The starting design is a 68-residue minibinder that lays two helices against the arsenate reductase ArsC from a Saprospiraceae bacterium.

Target sequence: MSKKILVVCLGNACRSQMAEGYLRYYTNGFVPVASAGIRPGELHPLTVEVMEEDGIDMSGHYSKGIDQVDRQEYDYVISVCDEAQTALPIFPKGTLLLHRHFPDPAGATGTRAEQLQEFRQVREQIKKYVLKFVGKELQDVPIQLA

Starting binder sequence: GRRRRLSRRERRQLRQFLERLMEMRELLRRQEQNDEDDDYDADDDDYERVRRFYEEAIREVREILRQQ

Modelled complex:
Amino acid sequence: MSKKILVVCLGNACRSQMAEGYLRYYTNGFVPVASAGIRPGELHPLTVEVMEEDGIDMSGHYSKGIDQVDRQEYDYVISVCDEAQTALPIFPKGTLLLHRHFPDPAGATGTRAEQLQEFRQVREQIKKYVLKFVGKELQDVPIQLA
Amino acid sequence: GRRRRLSRRERRQLRQFLERLMEMRELLRRQEQNDEDDDYDADDDDYERVRRFYEEAIREVREILRQQ
């Protein structure tokens, strides 16, 4: 049975959306993935832009609140900012809670090019985390296909 | 062991997954080189374990496809 993954940040506009995109892409859709926010906002246009630069289609993505997800559905809950970790609701006893803080790219100032560079830097950090997470935690995906 | 016959759609999805696995293996190789330069995360055992996973996953998916 495949593992189900929820990624949580504060706004569900940038970091958790990037992680959702990479998790879905690299598991080729075999692993259900969603993302949510403690205080949901809107999917950030620069998130979409930098993910599409790296070949990740974001066209189905939208921001939603953590109160809009079924907390019993997920085997992994990954908080990707410290604020989200401290504000997580209670999940069922068997849920695996993981945490890795990434900088908030939406705080970037300057020209559009400078803001894009901040989004790219955070994107690369999240991609690195996802590559390691898949190799460490999702080792049974090939077995499920047999 | 038993072999399950895959549908045409399942075989296509599995070939796509193989492409993703090979892509991830290459990206991990590049990340290991960058960490070596950045002194960011010097846990070489971590990279080796994850690399081994991708190598084994690639081999397993190829074998499943070969048997179809």
């Amino acid at each position: 049975m495949s593992k189900k993954i929820l990624v949580v940040c504060l706004g569900n506009a940038c970091r958790s959306q990037m992680a959702e995109g990479y998790l879905r892409y690299y598991t080729n859709g075999f692993v259900p993935v969603a993302s949510a926010g403690i205080r949901p906002g809107e999917l950030h246009p620069l998130t979409v832009e930098v993910m599409e630069e790296d070949g990740i289609d974001m066209s189905g993505h939208y921001s939603k609140g953590i109160d809009q997800v079924d907390r019993q559905e997920y085997d992994y809950v990954i908080s990707v900012c410290d604020e989200a970790q401290t504000a997580l609701p209670i999940f069922p006893k068997g849920t695996l809670l993981l945490h890795r803080h990434f900088p908030d790219p939406a705080g970037a100032t300057g020209t559009r090019a400078e803001q894009l560079q901040e989004f790219r830097q955070v994107r690369e950090q999240i991609k690195k985390y996802v590559l390691k997470f898949v190799g460490k935690e999702l080792q049974d995906v090939p077995i499920q296909l047999a | 062991g038993r072999r399950r016959r895959l549908s045409r759609r399942e075989r296509r999805q599995l070939r796509q997954f193989l492409e993703r696995l090979m892509e991830m293996r290459e990206l991990l190789r590049r990340q290991e080189q960058n960490d070596e330069d950045d002194d960011y995360d010097a846990d070489d055992d971590d990279y080796e374990r994850v690399r081994r996973f991708y190598e084994e996953a690639i081999r397993e998916v190829r074998e499943i496809l070969r048997q179809q």

Binder helix 1 runs past target residues Y25 to F30 and on toward L131 and K128. Helix 2 lies along the target from K132 to A146, and an acidic loop joins the two helices. All structures and outcomes here come from computer prediction, and none is measured. Each trial mutates the incumbent, the best design so far, and is compared with it.

## Trial 1: E23P+Y54E

What E23P+Y54E does, basically, is cut predicted binding sharply. In the starting design, binder E23 hydrogen-bonds to target Y25 and rests against Y26. Binder Y54 hydrogen-bonds to the backbone of target L131 and covers V134 and G135. The mutant cannot be placed reliably on the target. Proline may disrupt helix 1, and glutamate puts a charge on a largely nonpolar patch, so either could be responsible.

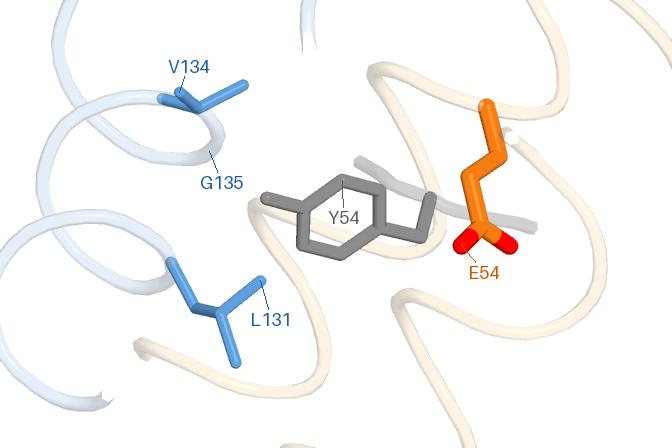
Binder Y54E beside target L131, V134 and G135, with the old side chain gray, the new one orange and target residues blue. The close-ups each come from a single predicted structure, whose polar contacts are dashed; the text counts only contacts that most of the models share.

## Trial 2: E23D+Y54K

With E23D+Y54K introduced, the predicted affinity falls steeply, again leaving no dependable binding arrangement. Aspartate keeps the charge at binder position 23 but shortens its reach, while lysine replaces the ring at 54. Both charges have now fared badly at 54, which suggests a need for the ring, although position 23 changes each time too.

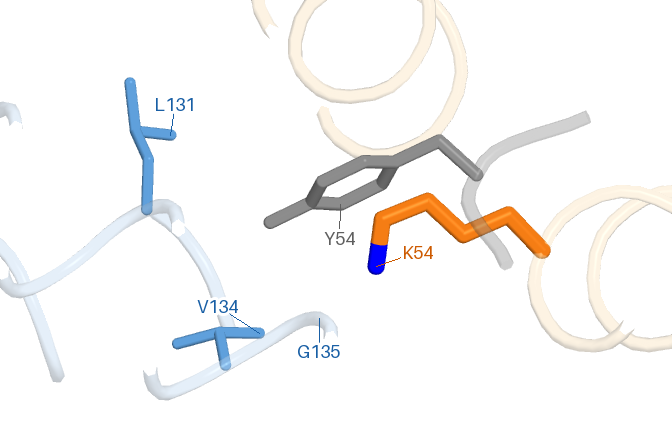
Binder Y54K beside target L131, V134 and G135.

## Trial 3: Y40P+E60Y

With Y40P+E60Y, the binder is predicted to grip the target better. Binder position 40, in the loop, has no lasting target contact before or after. In helix 2, E60 only grazes target P142 and I143, whereas Y60 settles against both and against A146. A ring on this nonpolar surface is the likelier source of the gain, though proline may help by stiffening the loop. Both mutations are carried forward.

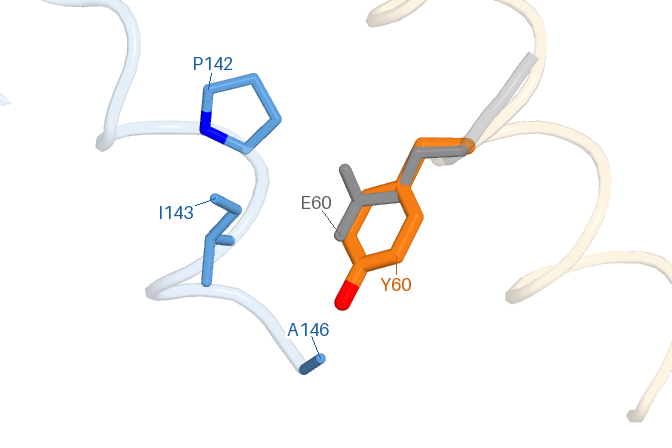
Binder E60Y beside target P142, I143 and A146.

## Trial 4: Q16T+R20A

What Q16T+R20A does, basically, is greatly reduce predicted binding. In the incumbent, helix 1 residue Q16 leans on target N28, while binder R20 lies against target Y25 and N28, hydrogen-bonding to the backbone of Y25 and to N28. The mutant has no trustworthy placement. Alanine has neither the reach nor the side-chain donors for those bonds, a plausible cause, though threonine may contribute.

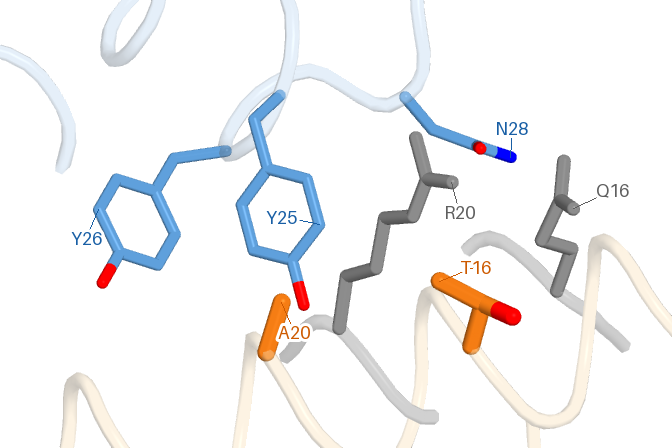
Binder R20A and Q16T beside target Y25, Y26 and N28.

## Trial 5: Y47F+V50Y

With Y47F+V50Y introduced, the computed affinity falls. Both helix 2 positions keep their partners: target K132 for position 47, and K132, G135 and K136 for position 50. Elsewhere, binder D46 loses its salt bridge to target K136 and binder F53 leaves target V134, while binder M24 gains contact with V134 amid other shifts. The bulkier residue at 50 may displace its neighbours. The incumbent stands.

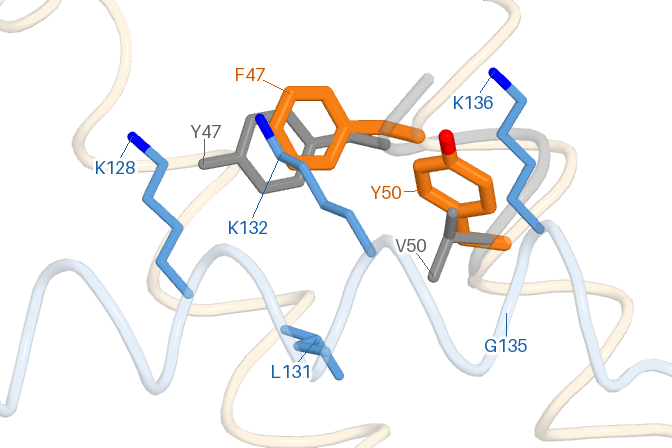
Binder V50Y and Y47F beside target K128, L131, K132, G135 and K136.

## Trial 6: E23W+D41Y

With E23W+D41Y, the modelled grip is far worse. Binder W23 retains neither the hydrogen bond to target Y25 nor the contact with Y26. In the binder loop, Y41 loses even the faint contact that D41 has with target R100 and K132. Neither ring finds a stable partner, and removing two acids may be costly against this lysine-rich face.

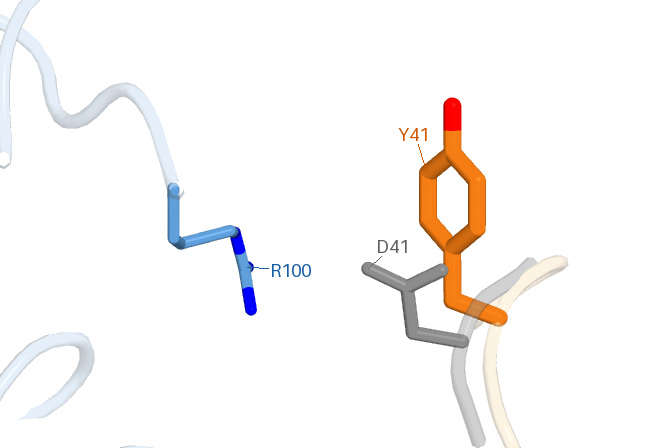
Binder D41Y beside target R100.

## Trial 7: F17E+E23S

What F17E+E23S does, basically, is weaken predicted binding drastically, and no credible complex emerges. In the incumbent, helix 1 residue F17 nestles among target T27, N28, F30, V141 and L145. Glutamate would bury a charge in this largely hydrophobic site, and serine at binder position 23 is probably too short to reach target Y25. Every replacement of E23 has accompanied a large loss, but always with a second mutation.

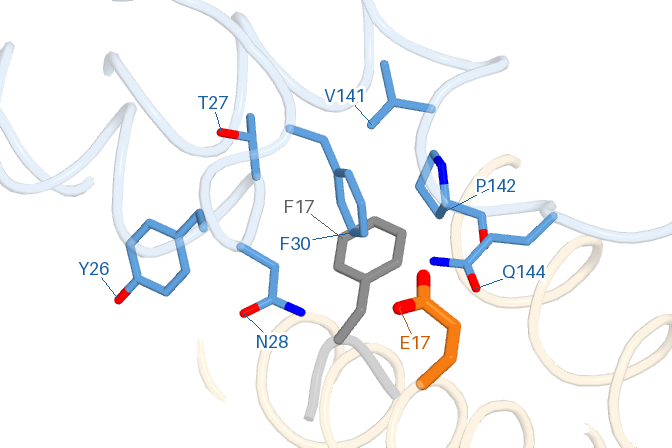
Binder F17E beside target Y26, T27, N28, F30, V141, P142 and Q144.

## Trial 8: R20A+V61L

With R20A+V61L introduced, the expected affinity drops heavily, and the binder's position becomes uncertain. V61, in helix 2, has no persistent target contact to lose, while binder R20 again gives up its hydrogen bonds to target Y25 and N28. The same result with a different companion mutation strengthens the inference that position 20 needs a long hydrogen-bond donor.

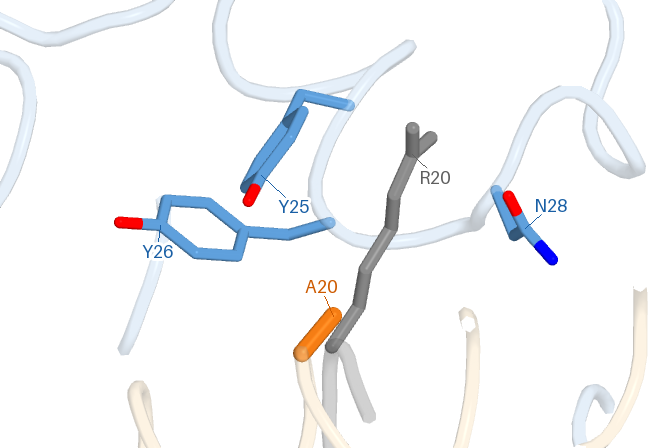
Binder R20A beside target Y25, Y26 and N28.

## Trial 9: L27V+D41W

With L27V+D41W, the binder is predicted to hold the target less well. In helix 1, V27 keeps target L131 but trades Y26 for K127. In the loop, W41 lies against target K132 and forms a backbone hydrogen bond with it. However, binder V50 loses K132, and binder Q16 and R20 lose interactions with target N28. These losses may outweigh the new contacts, and the incumbent remains.

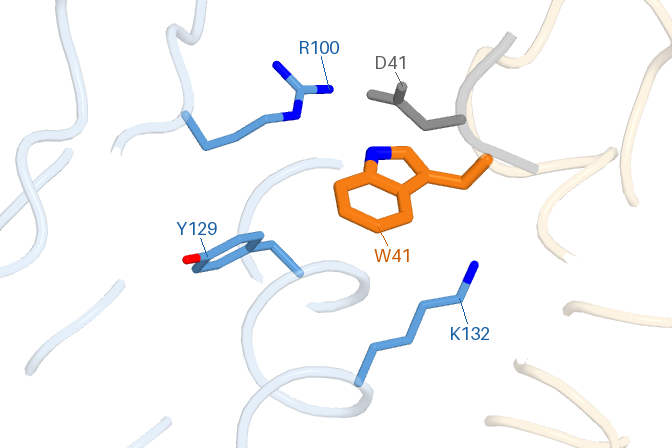
Binder D41W beside target R100, Y129 and K132, with the old binder laid onto the new pose.

## Trial 10: Q31Y+Y47D

What Q31Y+Y47D does, basically, is boost predicted binding. Where helix 1 residue Q31 simply rests on target K128, Y31 also reaches L131 and hydrogen-bonds to E124. In helix 2, D47 turns a simple contact with target K132 into a salt bridge. Binder L28 also engages target L131 and K132, although binder F53 and Y54 lose target V134. Both new residues complement their surroundings, so neither can take sole credit. Both are kept.

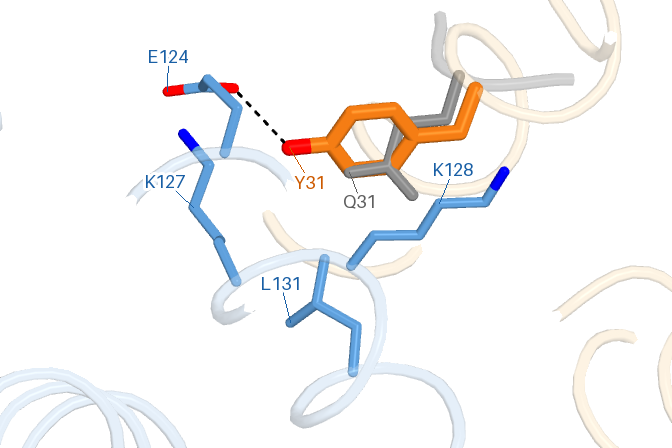
Binder Q31Y beside target E124, K127, K128 and L131.

## Trial 11: Q13K+A57P

With Q13K+A57P introduced, the predicted affinity falls a long way. Binder K13 preserves the backbone hydrogen bond to target N28 and the contact with F30. Binder A57 sits against target P142, but P57 merely brushes Q139. Binder D46 and V50 also slip from target K136, and binder F17 from L145. Proline cannot donate a backbone hydrogen bond, so distortion of helix 2 is the likelier explanation.

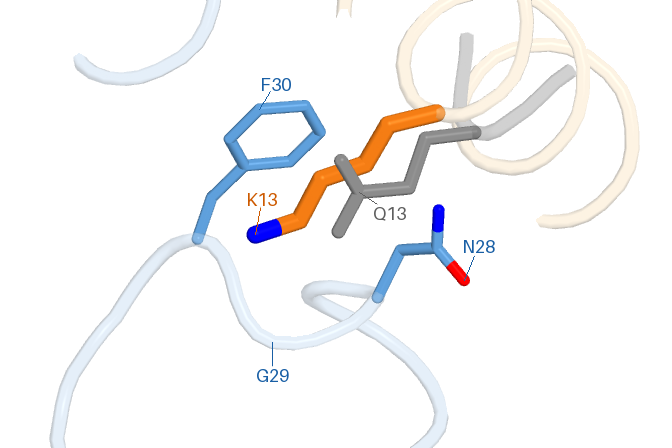
Binder Q13K beside target N28, G29 and F30.

## Trial 12: R4K+R49K

With R4K+R49K, the computed grip is about the same. Binder position 4, near the N terminus, makes no sustained target contact either way. In helix 2, R49 rests on target K136, while K49 only skims K136 and Q139. Both swaps preserve charge, and the loosened contact appears to matter little. The incumbent is retained.

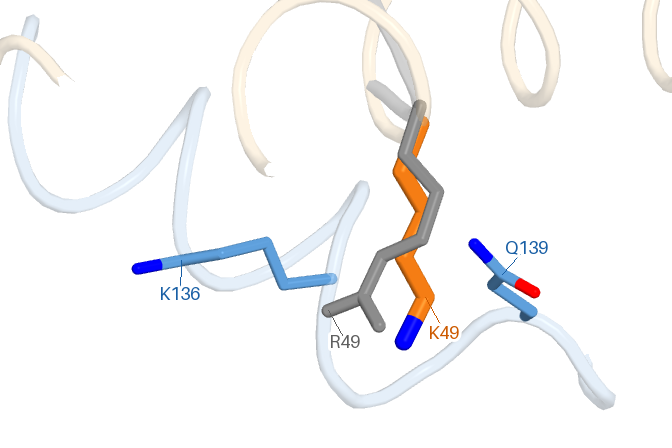
Binder R49K beside target K136 and Q139.

## Trial 13: L27F+F53K

What L27F+F53K does, basically, is reduce predicted binding severely. Binder F27 adds target K127 and K128 to the L131 contact of the leucine it replaces. In helix 2, however, F53 spans target G135, Q139 and P142, and K53 keeps only Q139. Binder L14 and F17 also lose target L145, and F17 loses V141. Removing the ring at 53 may loosen this hydrophobic region, though the extra bulk at 27 could also shift the binder.

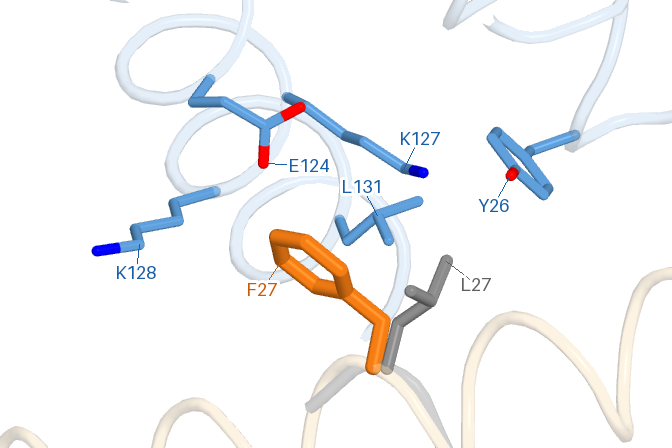
Binder L27F beside target Y26, E124, K127, K128 and L131.

## Trial 14: P40I+F53H

With P40I+F53H introduced, the modelled affinity declines. Binder position 40 remains in marginal contact with target R100. Binder H53 keeps target Q139 and hydrogen-bonds to the backbone of G135, but loses P142, and binder F17 again loses target L145. The smaller loss than in the lysine trial fits a preference for a nonpolar ring at 53, though the companion mutations differ. The incumbent stays.

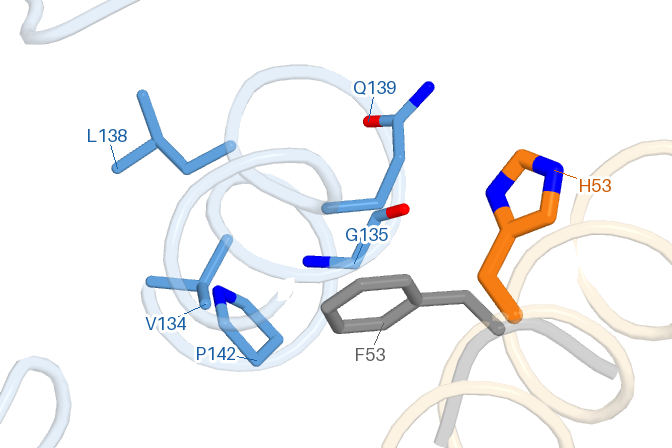
Binder F53H beside target V134, G135, L138, Q139 and P142.

## Trial 15: F17Y+R20K

With F17Y+R20K, the binder is expected to grip the target better. Binder Y17 keeps target T27, N28, F30, P142 and L145, giving up V141. Binder K20 keeps the hydrogen bond to the backbone of target Y25, drops the one to its side chain, and now touches and hydrogen-bonds to N28. An aromatic ring and a long donor both survive. The renewed N28 bond may explain the gain, but the mutations are not tested separately. Both enter the incumbent.

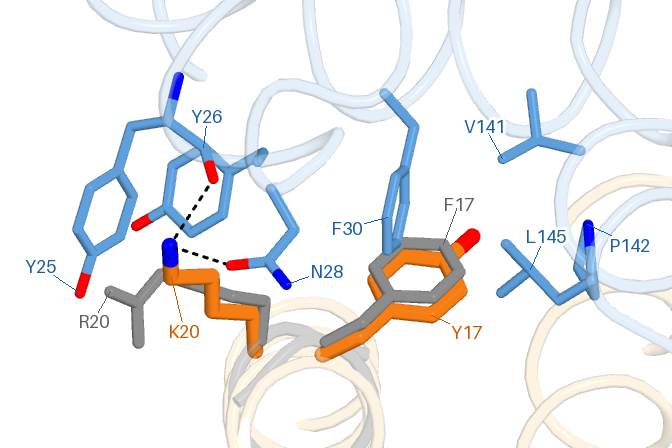
Binder F17Y and R20K beside target Y25, Y26, N28, F30, V141, P142 and L145.

## Trial 16: Q13R+V50I

What Q13R+V50I does, basically, is leave predicted binding about as it was. Binder R13 keeps the glutamine's contacts and adds hydrogen bonds to the backbone of target N28 and G29. Binder I50 adds target K132 to G135 and K136. These extra contacts do not explain the unchanged outcome, and neither mutation is adopted.

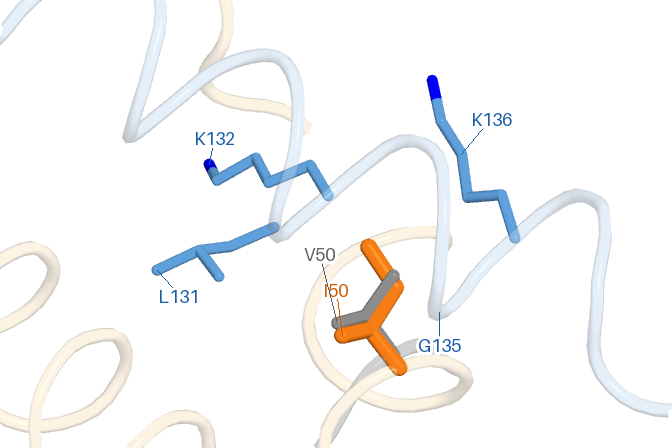
Binder V50I beside target L131, K132, G135 and K136.

## What the target favors

The best design overall carries F17Y+R20K+Q31Y+Y40P+Y47D+E60Y. Its interface is modelled with confidence, and its predicted binding is far better than that of the starting design.

Final binder sequence: GRRRRLSRRERRQLRQYLEKLMEMRELLRRYEQNDEDDDPDADDDDDERVRRFYEEAIRYVREILRQQ

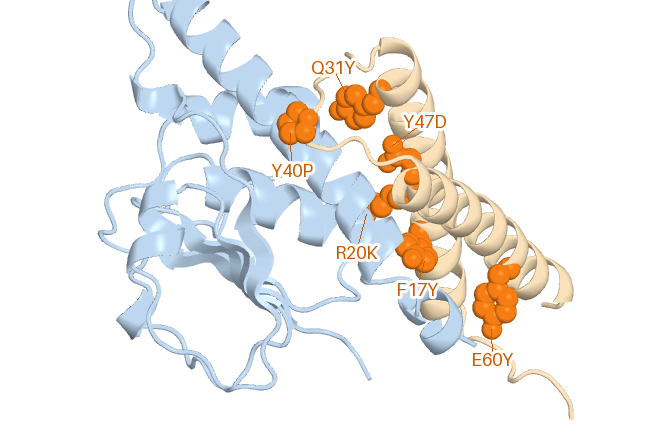
The whole final complex, with the target pale blue, the binder pale orange and side chains that differ from the start shown as orange spheres.

Because every trial pairs mutations, preferences at single positions are inferences. In binder helix 1, the predictions favor an aromatic residue at 17 against target F30 and L145, and a long donor at 20 for target Y25 and N28. They favor keeping glutamate at 23, which finally hydrogen-bonds to target Y26. Binder M24, L27 and L28 supply aliphatic cover for target L131, and tyrosine at 31 reaches target E124.

The target's basic residues appear to call for acids. Binder D35 and D39 pair with target K128, D41 with R100, D47 with K132, and D46 with K136. Further along helix 2, the predictions favor valine or isoleucine at 50, phenylalanine at 53 and tyrosine at 54 around target G135. Alanine at 57 and tyrosine at 60 then meet target P142.

The predictions disfavor proline within either helix, charge at binder positions 17, 53 or 54, alanine at 20, and large rings at 23, 41 or 50. They favor keeping nonpolar surfaces covered and polar groups paired, since added contacts alone do not reliably improve predicted binding.